Researcher: The target is the molybdopterin synthase sulfur carrier subunit from Oomycota: MKIKVLYFASAREEIGLREEKLELPETDDKGVITLASLRRLLMDKYPQATATIESITLARNLEYSEDDVALQDGDEVALIPPISGG

The starting antibody Fv is: VH: QITLKESGPTLVKPTQTLTLTCTVSGFSLTSYLVNWIRQPPGKALEWLGVIYYSGKADYNAAFMSRLTITKDNSKNQVVLTMNNMDPVDTATYYCARLARRDFELWLDYWGQGTLVTVSS VL: DIQMTQSPSSLSASVGDRVTITCKASQDNDMAVAWYQQKPGKAPKLLIYDDSTRATGVPDRFSGSGYGTDFTFTISSLQPEDIATYFCQQQLLGPATFGQGTKLEIK

A model of the two together, with the target as the first chain:
């Protein structure tokens, strides 16, 4: 599957990108790929930003989402601070 | 041509339930989010809630105990239901389409609005 | 809880004047602002989004800019048809956060 990841606030600063496109398998050994899978992949890819990626809010397709939510082809995921300031 | 139109105008009595239907044309509810917003006479705009692509909704915390937003994609309708109406809920109610750049949202098309009067 | 504080609350100016309205966000979320015009008895109409991008068909006398938590809306040469209330809105995911409005009148 292909997804688009967008980085905001400290995630953007620490990673040095506004966005990127990722190609992921539809499933892995644990079943469907989830937001938790994506978070772990990004922590491995950007060790300089691990603490931020671990704690930052994820929103899938414009909806704040829990980490157990499955990803689908064409999804857009934002690493974005919560509106209420946390 | 993109349009949104709220049902009404509506007169309700205190404690009654308000139901408003926003009928959209020129775009698909599978491609755009829709907000409900109200404006009491002479006052600022007040966000009520949003209906997501999934059919789930988020609500202004002040109203969430009595507010429900649903949609029917095939009928091009978004429905607002508000229980236990009070005279302070008298306002013009709008539905509006959300446009976006990535995860930033603004309201590019608005319905004409519908007056809801809550009076005995 | 993001707040948009808009100023002034009301303003009176002459045709041809330059008019400036400001909004201040209570937090810097790195998010842009949209601006709306609401004529009496009518629904709001989008003028500016992403701080400075004019919506289709909006005259170029309308402009906007933003820096940090400070956002500015300008009418370069006020016209009679510009009588309205103007609102800012921070382009947040979730709750739409509106300024309280600026009522613009012509002398």

Where do they meet?

Modeller: I number each chain sequentially and mark antibody residues HC (heavy) or LC (light); unmarked residues are the target's. HC F103 in CDR-H3 lies against strand residues including L6, F8 and A78. Both chains surround loop residue L62, while the LC also reaches Y64, I83 and helix residue R12. All structures and outcomes here are computed predictions, untested by experiment.

Researcher: What does LC D30->N do to complex formation?

Modeller: It is predicted to leave it about the same. The CDR-L1 salt bridge to R12 gives way to a backbone hydrogen bond and packing, which may compensate. The starting design remains the current lead.

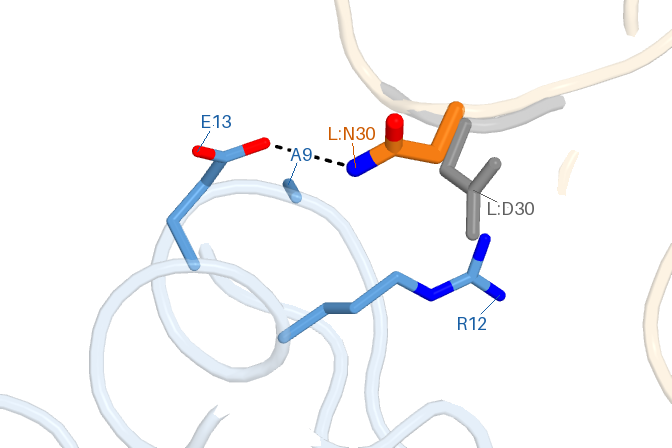
LC D30->N near A9, R12 and E13, with the old side chain gray, the new one orange and target residues blue. These views use one predicted model apiece and draw its polar contacts as dashes; the description keeps to bonds found in a majority of the models.

Researcher: Is the effect of HC D102->N + HC F103->V on affinity positive, negative or null?

Modeller: Negative, by prediction. In the lead, HC D102 pairs with K4 and HC F103 spans the strands and L62. This candidate cannot be placed reliably, so its contacts are unknown, and neither mutation takes the blame alone.

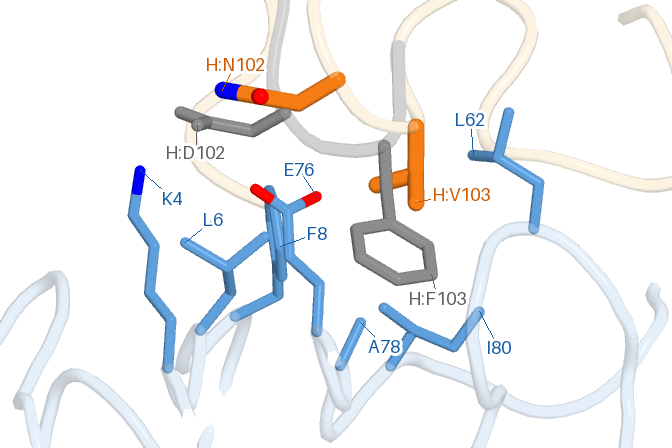
HC D102->N + HC F103->V beside K4, L6, F8 and L62.

Researcher: If the lead acquires HC R100->H + LC M31->F, which way does binding move?

Modeller: Upward, as modelled, making this the current lead. HC H100 gives up a salt bridge to E76 but stays against L62. LC F31 keeps the F8 contact and adds I80, plausibly covering that hydrophobic patch better, though either mutation could supply the gain.

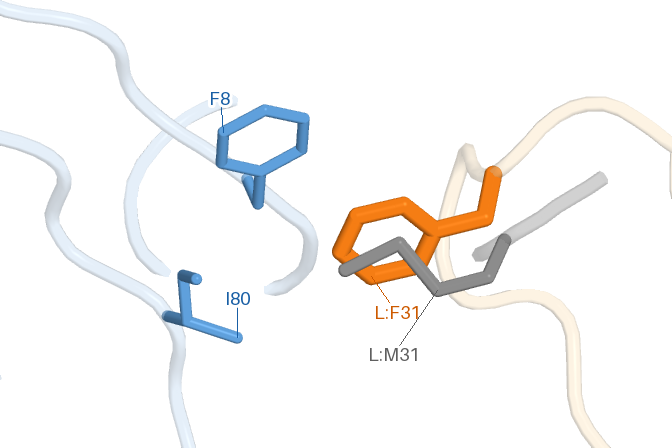
LC M31->F beside F8 and I80.

Researcher: Predict how LC P95->T affects complex formation.

Modeller: It is predicted to be favoured, and the mutation joins the lead. Proline has no lasting target contact, and threonine only grazes I83, which explains little. An adjustment of CDR-L3 is possible; elsewhere, HC L105 regains contact with L62.

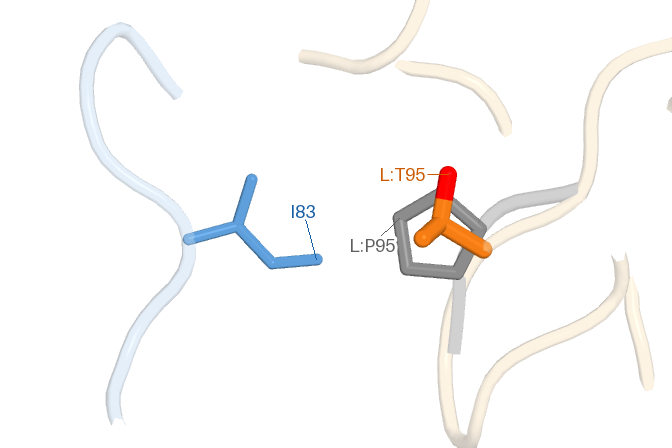
LC P95->T near I83.

Researcher: What is the effect of LC N29->Y + LC F31->V on affinity?

Modeller: The computed effect is negative. Tyrosine rests on A9 and I83, where asparagine only skims F8 and A9, but valine loses both F8 and I80. It is probably too short, though the pair leaves the cause open.

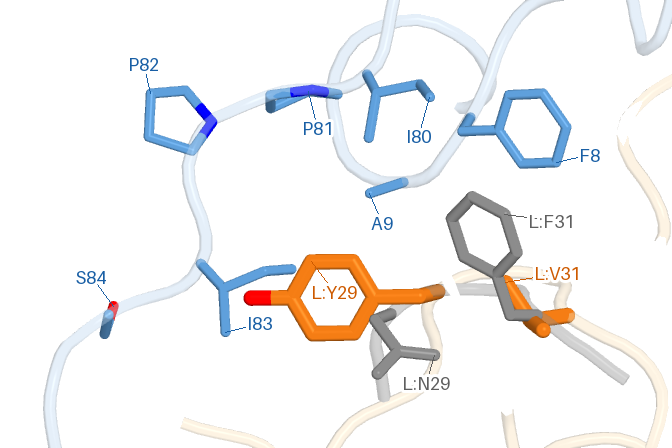
LC N29->Y + LC F31->V near F8, A9, I80 and I83.

Researcher: Where would binding go with HC D102->I?

Modeller: Downward, the prediction says. Isoleucine keeps the L6 contact but loses the salt bridge to K4. That pairing seems worth more than any relief from moving a negative charge away from E19 and E76.

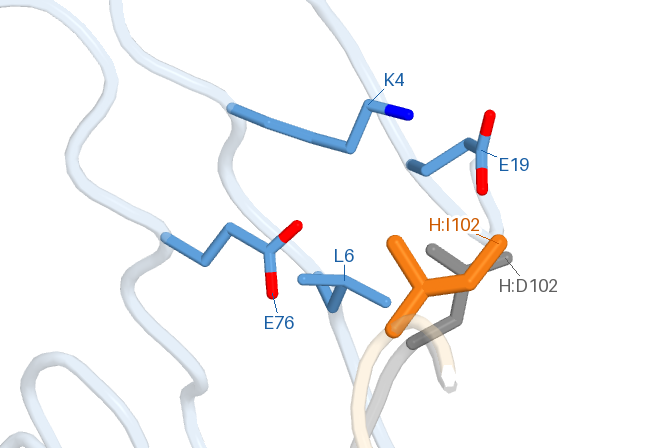
HC D102->I among K4, L6, E19 and E76.

Researcher: How does complex formation fare with LC L93->Q?

Modeller: It is predicted to be strongly disfavoured. Both side chains touch L62 and Y64, so the difference probably lies in chemistry: a polar amide is costly to bury where leucine makes a hydrophobic fit.

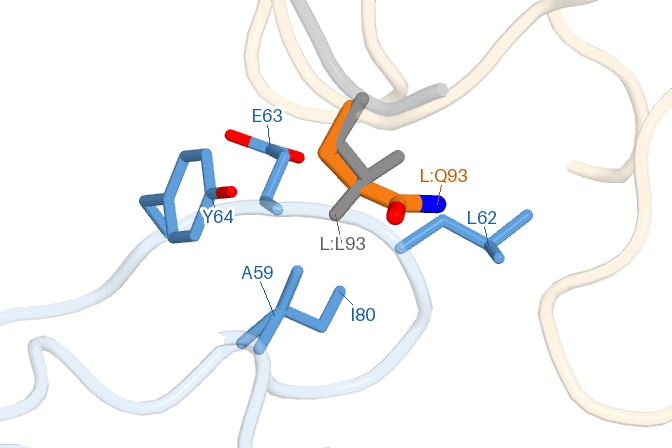
LC L93->Q beside L62, E63 and Y64.

Researcher: Is HC Y53->L + LC F31->M positive, negative or null for affinity?

Modeller: Negative in the predictions. HC L53 loses tyrosine's contact with L62 and merely brushes N61. LC M31 still reaches F8 and I80, perhaps less snugly than a ring. Either lost aromatic could matter.

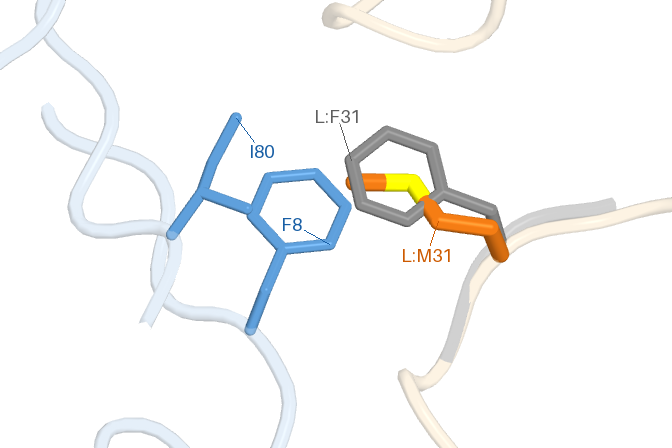
LC F31->M beside F8 and I80.

Researcher: Suppose the lead takes HC Y52->W + LC L93->R. Where does binding move?

Modeller: Sharply downward, as computed. The original residues lie against E63 and against L62 and Y64, respectively, but this candidate has no trustworthy placement. Charge at the hydrophobic LC 93 site is a plausible cause, although tryptophan may contribute.

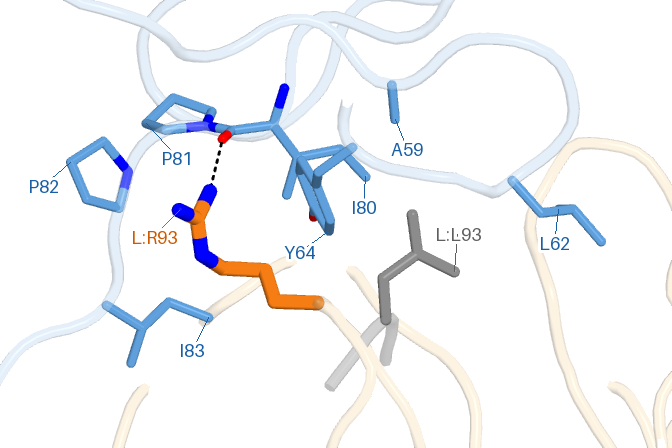
LC L93->R near L62, Y64 and I80.

Researcher: What is the outlook for complex formation with HC L33->Y + HC Y53->F?

Modeller: It is expected to be disfavoured. HC Y33 contacts L62 more fully than leucine and hydrogen-bonds to the N61 backbone, while HC F53 leaves L62 and only skims N61 and E63. The two rings may compete for room.

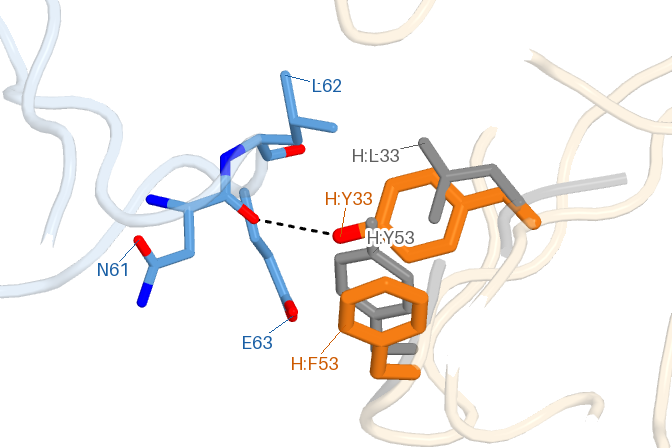
HC L33->Y + HC Y53->F around N61, L62 and E63.

Researcher: How does HC Y53->K + HC H100->R affect affinity?

Modeller: The predicted effect is strongly negative. Arginine keeps L62 and restores the E76 salt bridge, but lysine gives up L62 for a faint touch on E63. Charges complementary to the target's apparently cannot replace the two rings.

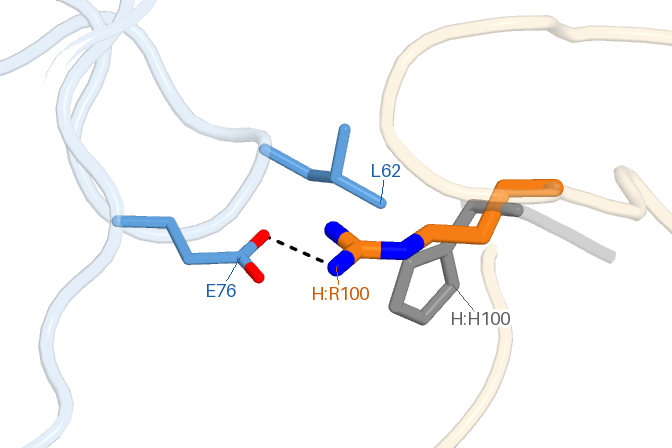
HC H100->R beside L62 and E76.

Researcher: Which direction does binding take with HC Y52->F + HC H100->R?

Modeller: Steeply downward, by prediction. Phenylalanine stays against E63 and arginine again pairs with E76, so these contacts do not explain the drop. Arginine is shared with the previous candidate, suggesting histidine suits this spot beside L62 better, though it is never changed alone.

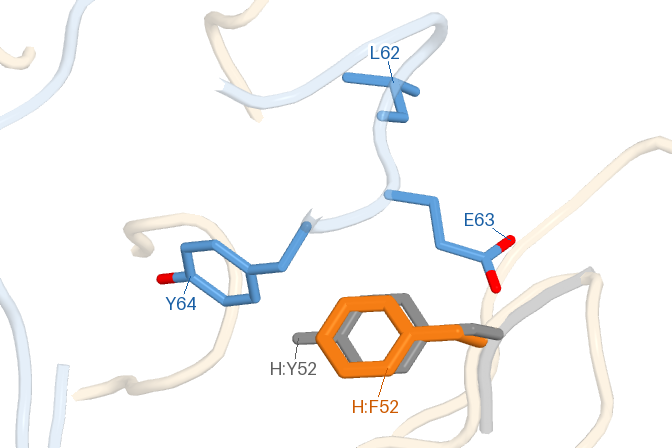
HC Y52->F beside L62, E63 and Y64.

Researcher: Predict complex formation with HC S54->A + HC E104->F.

Modeller: It is modelled as disfavoured. Phenylalanine turns a glancing contact with F8 into packing, while alanine hydrogen-bonds to E63 only through backbone. Losing the serine hydroxyl may outweigh the packing, or the new ring may itself fit poorly.

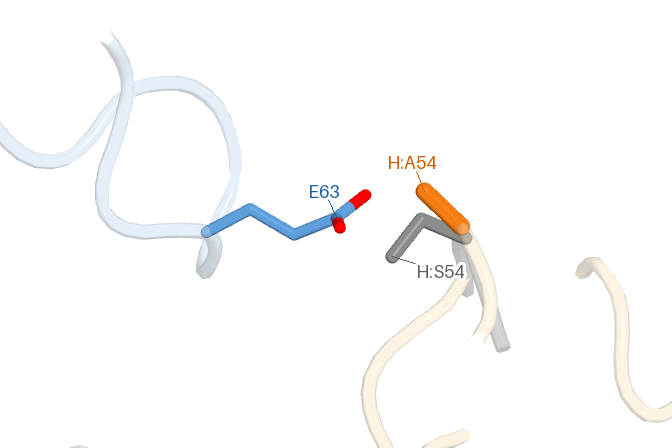
HC S54->A beside E63.

Researcher: And the effect of HC Y53->R on affinity?

Modeller: Roughly null, as computed, so the lead stands. Packing against L62 is exchanged for a hydrogen bond to the N61 backbone, apparently an even trade.

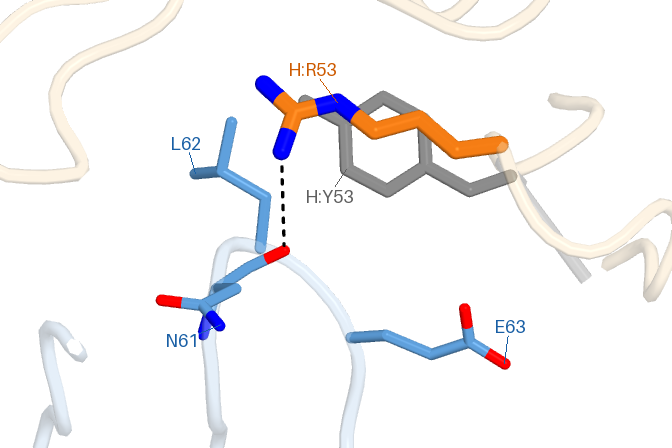
HC Y53->R near N61, L62 and E63.

Researcher: If the lead acquires HC Y52->N + LC L93->R, what happens to binding?

Modeller: It is predicted to fall steeply. No dependable arrangement emerges to compare with the lead's packing on L62, E63 and Y64. Both candidates with LC R93 behave this way, which casts suspicion on it, but both also replace HC Y52.

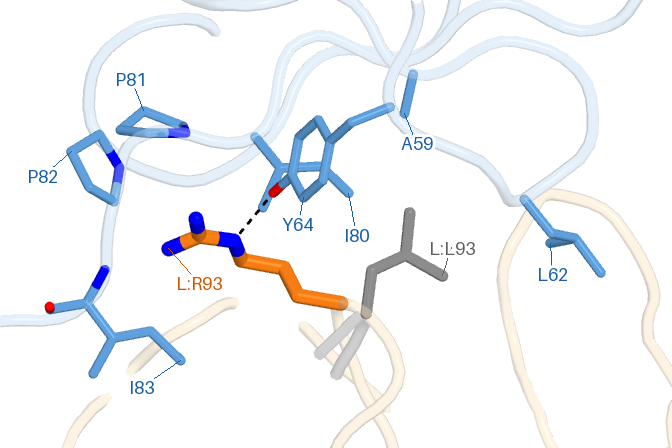
LC L93->R with L62, Y64 and I80 nearby.

Researcher: What does LC L92->I mean for complex formation?

Modeller: It is predicted to be favoured, giving a new lead. Both isomers lie against I83, and neighbouring LC L93 gains a backbone hydrogen bond to Y64. Branching nearer the backbone may settle CDR-L3, but that bond also appears in poorer candidates and cannot be the whole explanation.

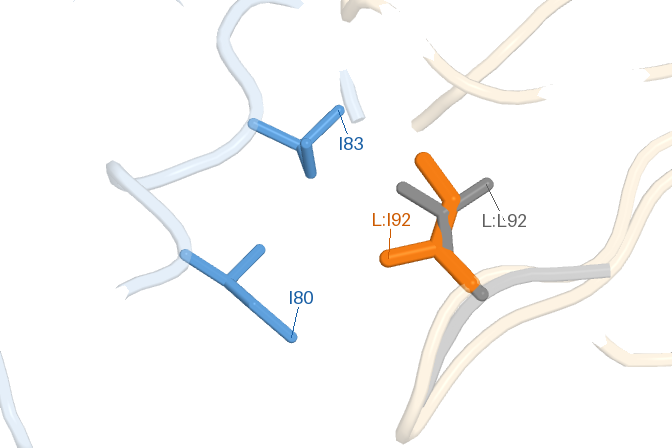
LC L92->I beside I80 and I83.

Researcher: Which candidate is best overall?

Modeller: The one carrying HC R100->H + LC M31->F + LC L92->I + LC P95->T. Its interface is confidently modelled, and it is predicted to bind far better than the start: VH: QITLKESGPTLVKPTQTLTLTCTVSGFSLTSYLVNWIRQPPGKALEWLGVIYYSGKADYNAAFMSRLTITKDNSKNQVVLTMNNMDPVDTATYYCARLAHRDFELWLDYWGQGTLVTVSS VL: DIQMTQSPSSLSASVGDRVTITCKASQDNDFAVAWYQQKPGKAPKLLIYDDSTRATGVPDRFSGSGYGTDFTFTISSLQPEDIATYFCQQQILGTATFGQGTKLEIK

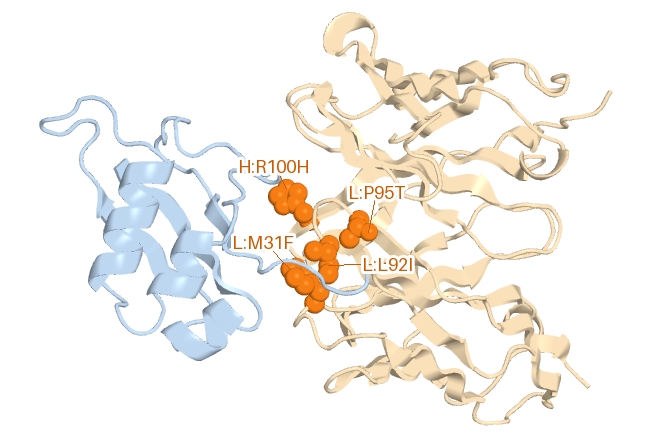
The final complex, with the target pale blue, the antibody pale orange and side chains differing from the start as orange spheres.

Researcher: What does this target want from a binder?

Modeller: The predictions favour hydrophobic cover: leucine at LC 93 against L62 and Y64, and isoleucine at LC 92 against I83, with threonine nearby at LC 95. Paired mutations also point, less firmly, to phenylalanine at HC 103 across the strands, phenylalanine at LC 31 on F8 and I80, and histidine at HC 100 beside L62.

Around that core, they favour aspartate at HC 102 for K4, and perhaps HC Y52 and HC S54 for E63. LC 30 tolerates asparagine and HC 53 arginine. They argue against polar or charged side chains at LC 93, shrinking the phenylalanines, and assuming that an added salt bridge to E76 makes a better interface.